# Fitting a minibinder to peptide deformylase

This site on bacterial peptide deformylase poses a mixed chemical problem: greasy side chains need covering, backbone groups need hydrogen-bond partners, and charges of both signs lie nearby. A 67-residue minibinder meets it with two helices and a long tail. Every structure and binding verdict here comes from computation rather than experiment.

Target sequence: MEMAVRKIITLGNPILRQKAQPVSKITKAEQQLIDDMFETMEENEGVGLAAPQVAVPKRIFVAKWEGETYALVNPVIEWRSDDLVSGMEGCLSIPRVQAEVNRHLKIRVKALDRNGNKVIIEPEGWLARIFQHEIDHLDGILIIDRSDDLYWVVTEVDEDGKERTRLIPTTKSAIIAAFQKRKTPVRR

Starting binder: DNETVEPFYEILREFVRLLRSGELSPEELEEILSKVGNEENRAWLRNLYENKGGDFFVVKDAKFRQI

This is the structural model for those sequences.
């Protein structure tokens, strides 16, 4: 069965705010979903993706970091380091936005792998950040909930012909408003 | 709807270009704001205009990760 790119839903879709449901049995449907999620993540140049982002409110996420792939079912963070690290995070469900988010440097995660086998993973650094970000999606939590340091990412071409990327400070309310569904803009 | 943010983003992009060039008149501001479909973002853009762009940052060669 071929992998397929799935539509990523964006901020404003209520599925992103739901608490995702545990998976009771990993069937061929879940295997297909995981394959599709990897393809969707890769197509959109992401390093992580949670099932709610493709409109499936199940406790599944995928990630890729430093050449390793992860597919975790019913993940639970059992322990978190006291040390926090700040870093810039984007979210495929909130295009054009970046947030400076504090995350635990190291965590311990218990989950099932895609074959239903129990796994325990203790990621640190960026991998820990990715895992915390994806697990937040399973609880309906977004980066705009985790930070007051929120930015629009605007790309422009300067007079010298070089592309420049600017971070423009913004607010959670302005971001939410920009993602509200709307009709065709009024013509003047 | 996959167009929810892109219309606003394109408005913001043009707004930033004009603001940086010094070519954003009060008349042009109102024209841009007329294209913005909600009051929260109109107010946010007006405030940005009144503060002469605020603290814009240039992030050259930065790699932003989509998690």
């Amino acid at each position: 069965m071929e992998m397929a790119v799935r539509k990523i839903i964006t901020l404003g879709n209520p599925i992103l705010r739901q608490k995702a449901q545990p998976v009771s049995k990993i069937t061929k449907a879940e295997q297909q979903l995981i394959d599709d999620m990897f393809e969707t993540m890769e197509e959109n140049e992401g390093v992580g993706l949670a099932a709610p982002q493709v409109a499936v409110p199940k406790r599944i996420f995928v990630a890729k970091w430093e050449g390793e792939t992860y597919a975790l079912v019913n993940p639970v963070i059992e322990w978190r380091s006291d040390d926090l690290v700040s870093g810039m995070e984007g979210c495929l469900s909130i295009p054009r936005v970046q947030a400076e988010v504090n995350r635990h440097l190291k965590i311990r995660v218990k989950a099932l792998d895609r074959n239903g086998n129990k796994v325990i993973i203790e990621p640190e650094g960026w991998l820990a950040r990715i895992f915390q970000h994806e697990i937040d999606h399973l609880d309906g939590i977004l980066i705009i909930d985790r930070s007051d340091d929120l930015y629009w990412v605007v790309t422009e071409v300067d007079e010298d012909g070089k592309e420049r990327t600017r971070l423009i400070p913004t607010t959670k309310s302005a971001i939410i408003a920009a993602f509200q569904k709307r009709k065709t803009p009024v013509r003047r | 709807d996959n167009e929810t943010v892109e219309p606003f983003y394109e408005i913001l992009r043009e707004f930033v270009r004009l603001l940086r060039s010094g070519e954003l008149s009060p008349e042009e501001l109102e024209e841009i704001l007329s294209k913005v479909g909600n009051e929260e973002n109109r107010a946010w853009l007006r405030n940005l205009y009144e503060n002469k762009g605020g603290d814009f940052f240039v992030v050259k060669d930065a790699k932003f990760r989509q998690i």

Each mutant is built on the best design so far, the parent sequence, and compared with it. Residues belong to the binder unless called the target's. Because mutations arrive together, explanations are inferences.

## The helices and the tail's approach

Problem: Are F8I and F57Y a help, a hindrance, or neither?

Solution: A large predicted hindrance. In helix 1, F8 rests against target W152 and A178, whereas the smaller isoleucine only grazes A178. In the tail, Y57 keeps phenylalanine's contacts with target Y151 and L167, so lost aromatic cover at position 8 is the likelier cause.

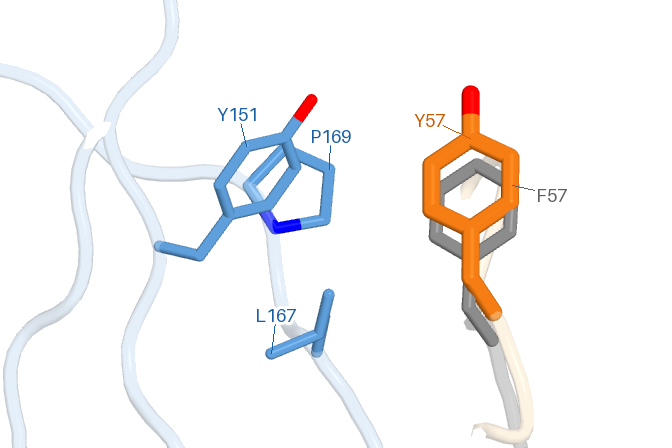
F57Y near target Y151, L167 and P169, with the old side chain gray, the new one orange and target residues blue. Each close-up shows one of several predicted models, with close polar atoms joined by dashes; the text goes by what most predictions agree on, which may be fewer bonds.

Problem: Does the N38G, L48Y, F64Y mutant hold the target more tightly?

Solution: Seemingly not; its modelled grip loosens greatly. Glycine gives up loop residue N38's hydrogen bond to the backbone of target A177, and Y64 in the tail loses target L167. Y48 in helix 3 reaches target I168, but F56 loses that same contact.

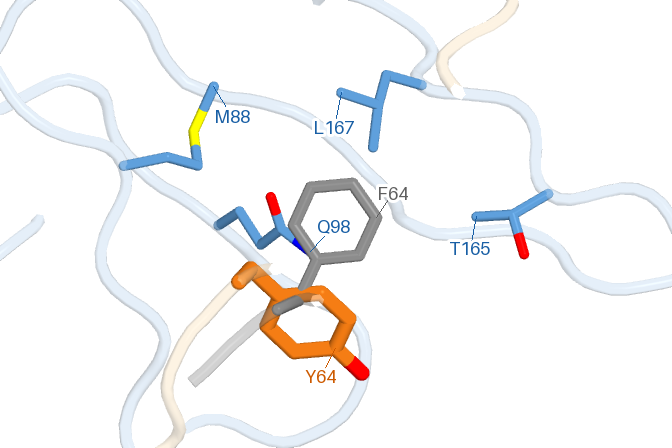
F64Y near target M88, Q98, T165 and L167.

Problem: Does binding survive R17D and E40D intact?

Solution: No, it is predicted to weaken sharply. In helix 3, E40 hydrogen-bonds to target S173, a bond the shorter aspartate does not make. D17 in helix 1 also brings negative charge close to target E156, probably adding repulsion.

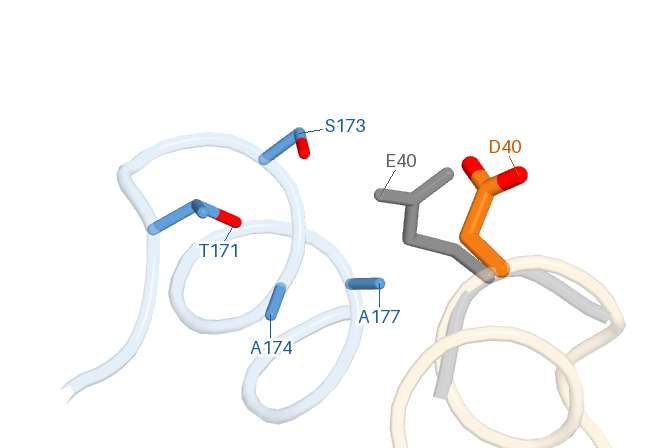
E40D near target T171, S173, A174 and A177.

Problem: In what direction, if any, do L12I, G37Q and W44T move binding?

Solution: Downward, by prediction. W44 in helix 3 covers target W152, I168, T170 and A174; threonine, apparently too small, merely brushes target P169. I12 in helix 1 trades target V154 for I168, while loop position 37 stays peripheral.

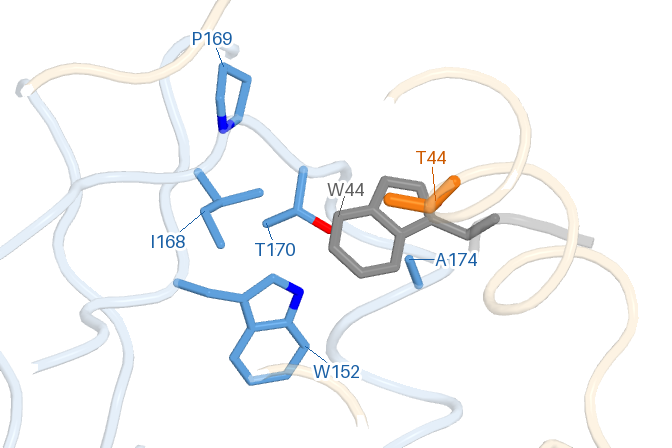
W44T near target W152, I168, P169, T170 and A174.

## The tail's tip and the helical flanks

Problem: What is the verdict on F64Y with Q66K?

Solution: A predicted hindrance. Y64 again leaves target L167, suggesting that its added hydroxyl fits poorly. K66 keeps the backbone bond to target V47 but loses glutamine's contact with target G90 and its hydrogen bond to the backbone of target C91.

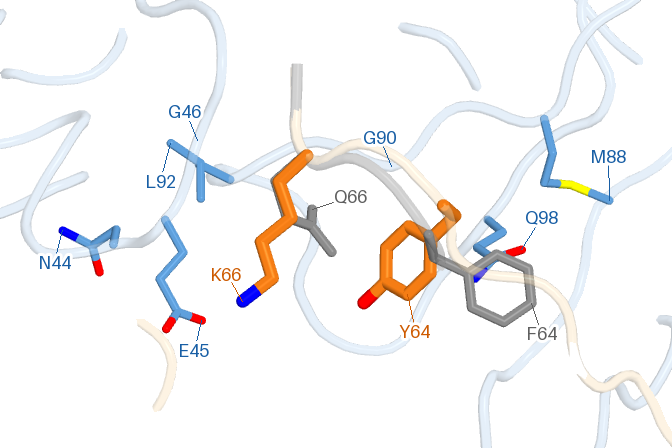
Q66K and F64Y near target E45, G46, M88, G90, L92 and Q98.

Problem: Do D1E, E6I and R20K tighten the hold?

Solution: Seemingly not; the computed grip is far looser. Salt bridges disappear along the binder's first stretch: D1 with target K181, E6 with target R96, and R20 with target E156 and D158. I6 finds nonpolar contacts with target P95, A178 and F179, but neighbouring V5 loses target W152 and F179.

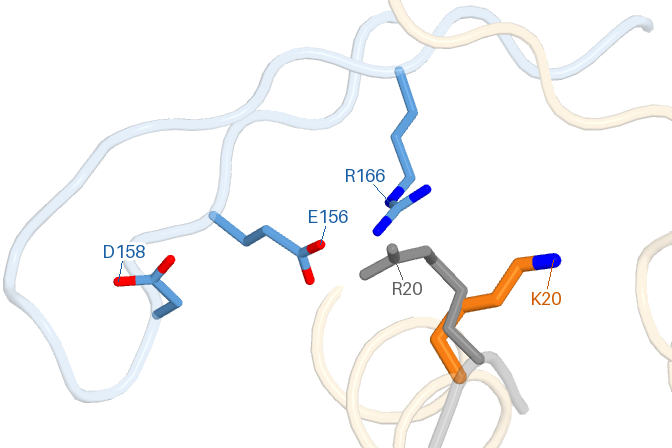
R20K near target E156, D158 and R166.

Problem: Does binding come through R20E, V59A and I67K intact?

Solution: No, it weakens in the model. E20 forms a salt bridge with target R166, but A59 loses the backbone bond to target T165. The terminal I67 fills a pocket lined by target V47, E89, W126, R129, I130 and H133. Lysine keeps only H133, plausibly because its charge suits the greasy walls poorly.

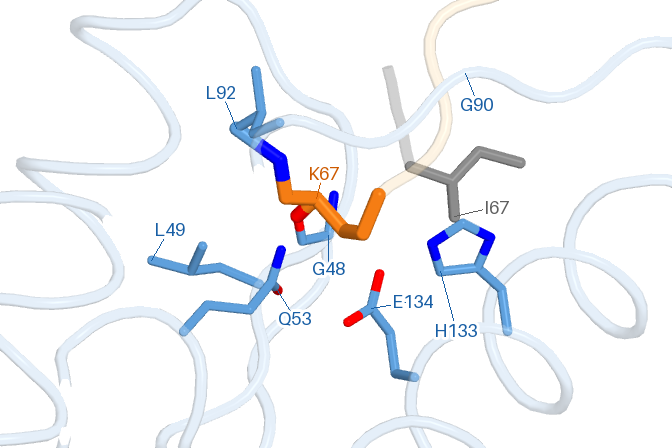
I67K near target G48, Q53, G90, L92, H133 and E134.

Problem: Which way do E6R, L12Y and I67V move binding?

Solution: Steeply downward, as predicted, with no trustworthy placement of the binder to show why. Possibly R6 repels target R96, Y12 crowds target W152, or V67 underfills the pocket.

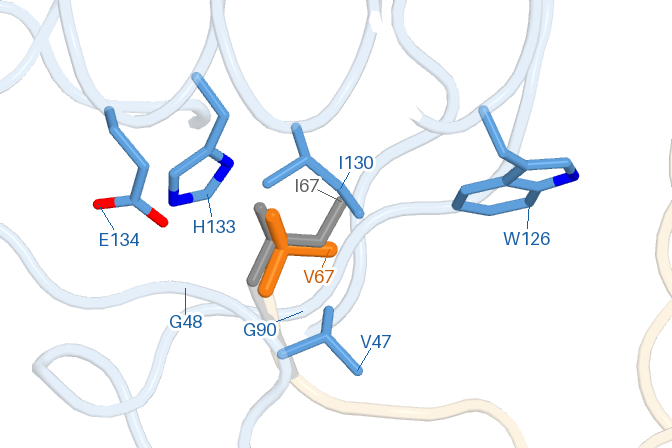
I67V near target V47, G90, W126, I130 and H133.

Problem: Do T4V, W44Y and I67F help, hinder, or neither?

Solution: They help, by prediction, and this mutant becomes the parent sequence. V4 keeps target F179 and Q180 and adds K181. Y44 still covers target W152, and its hydroxyl can account for a new hydrogen bond to the backbone of target P169. F67 retains isoleucine's pocket contacts and adds a backbone bond to target L92. Its ring may fill the pocket better, though no mutation can be credited alone.

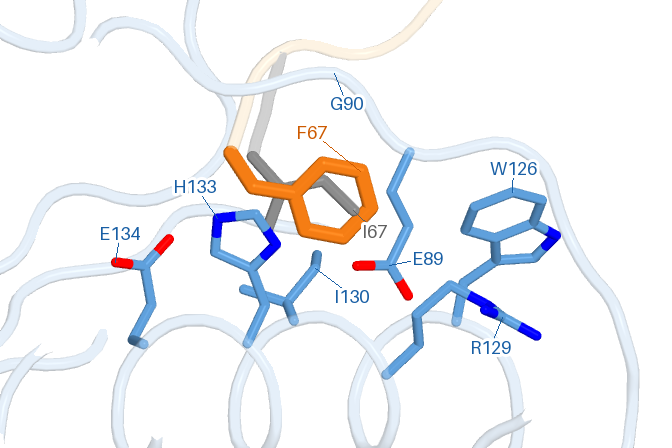
I67F near target E89, G90, W126, R129, I130 and H133.

Problem: Does the L12A, Y44H, F67K mutant grip more tightly?

Solution: Seemingly not; its predicted grip is far weaker, and no reliable arrangement emerges. Contacts cannot explain this, but all three mutations remove hydrophobic surface, either beside target W152 or in the terminal pocket.

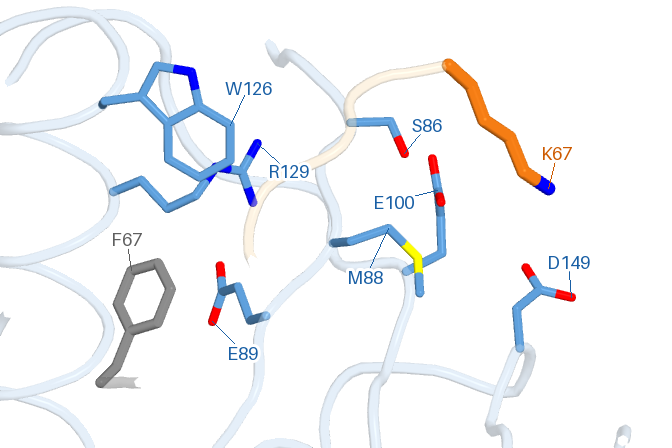
F67K, laid onto the parent's pose, near target M88, E89, W126 and R129.

## Along the target's strands

Problem: Does binding withstand E6Y, E40Y and F57D?

Solution: No, it is expected to fall sharply. Y6 forfeits the salt bridge with target R96, and Y40 the hydrogen bond to target S173. F57 only skims target L167 in this parent, and D57 gains a salt bridge with target R166, apparently too little to compensate.

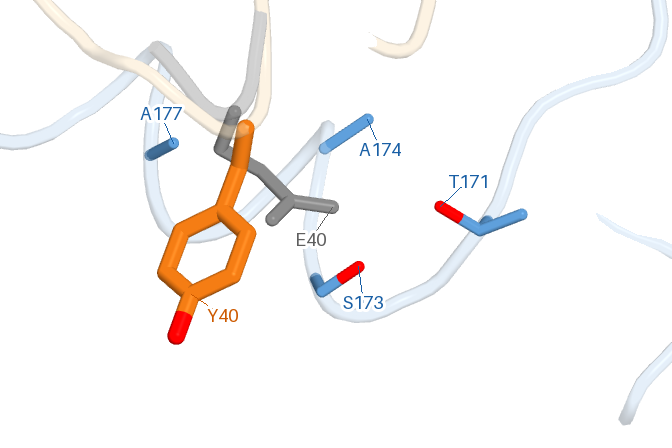
E40Y near target T171, S173, A174 and A177.

Problem: Where do V16Y and N38L take binding?

Solution: Downward, in the model. Y16 in helix 1 keeps target I168 and hydrogen-bonds to target R166, but Y9 and L12 both lose target V154, as though the bulky ring props the helix away. L38 touches target A177 and Q180 but cannot supply asparagine's hydrogen bond.

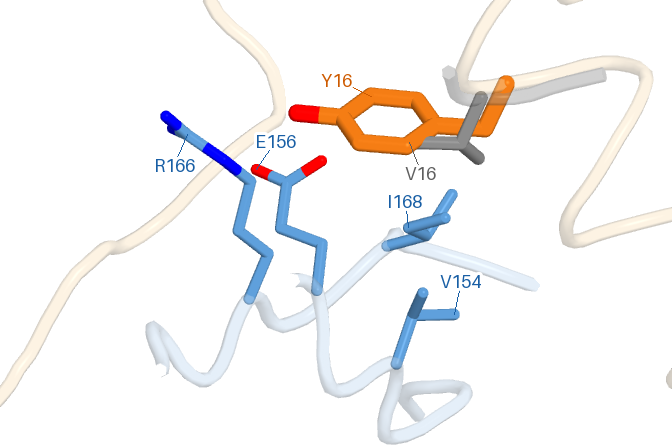
V16Y near target V154, E156, R166 and I168.

Problem: Are R20M and F57I a help, a hindrance, or neither?

Solution: A predicted help, and both carry forward into the new parent sequence. M20 gives up the salt bridge with target E156 but lies against target R166 without arginine's like-charge repulsion. I57 restores the contact with target Y151 and the backbone bond to target L167, perhaps because beta-branched residues favor strand geometry. Either mutation could drive the gain.

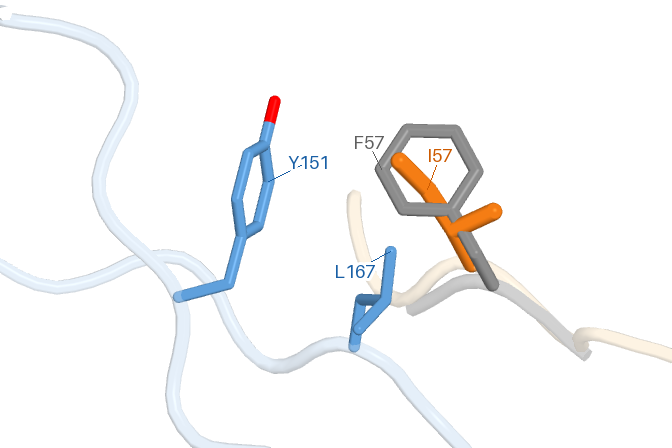
F57I near target Y151 and L167.

Problem: Does the E6W, V16N mutant hold on more firmly?

Solution: Seemingly not; its computed grip loosens. W6 leans on target R96 but cannot pair with its charge. N16 keeps valine's neighbours, target V154 and I168, yet places a polar amide against them, a likely desolvation cost.

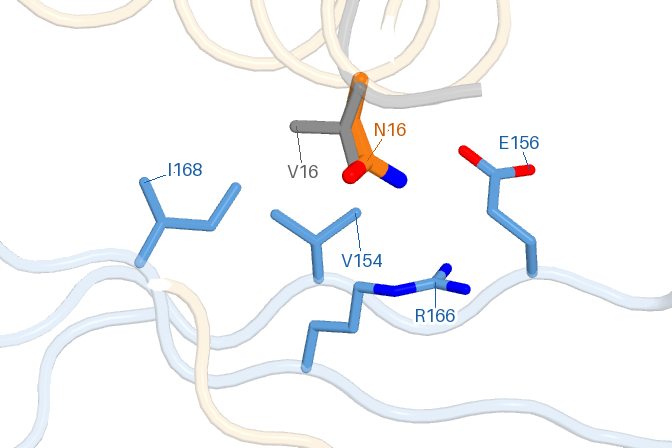
V16N near target V154, E156, R166 and I168.

Problem: Does binding survive D1S, E6N and F64R intact?

Solution: No, it is predicted to weaken. D1 is already marginal in this parent, but neutral N6 loses the salt bridge with target R96. F64 nestles among target Q98, V153, T165 and L167, where arginine makes no lasting contact.

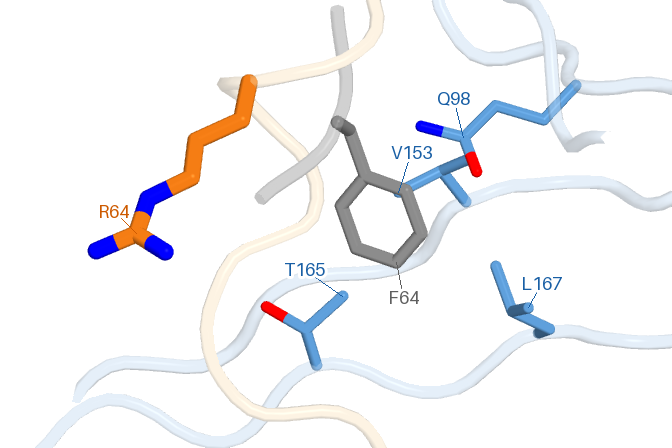
F64R near target Q98, V153, T165 and L167.

## The whole interface

The best design carries T4V, R20M, W44Y, F57I and I67F. It is predicted to bind far better than the start, with a confidently modelled interface.

Final binder: DNEVVEPFYEILREFVRLLMSGELSPEELEEILSKVGNEENRAYLRNLYENKGGDFIVVKDAKFRQF

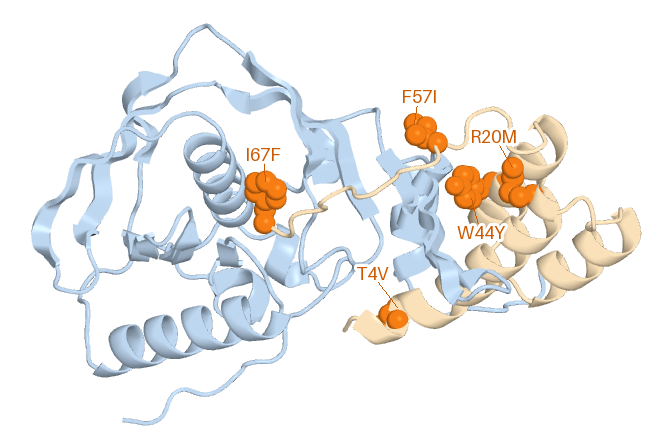
The final complex, with the target pale blue, the binder pale orange and side chains that differ from the start as orange spheres.

The predictions favor a nonpolar helical face: V4, V5, F8, L12 and V16 spread over target F179, W152, V154 and I168, with Y9 and Y44 combining ring contacts and hydrogen bonds to the target's backbone. In the tail, they favor I57 and V59 pairing with the target's strand, phenylalanine at 64, glutamine at 66, and a large hydrophobic residue at 67, with phenylalanine in the best design.

Around this core, they favor E6 for target R96, E40 for target S173, and uncharged methionine at 20 beside target R166. They argue against shrinking positions 8, 12 or 44, putting a bulky or polar residue at 16, or placing positive charge at 64 or 67. Each preference rests on grouped mutations, so none is established on its own.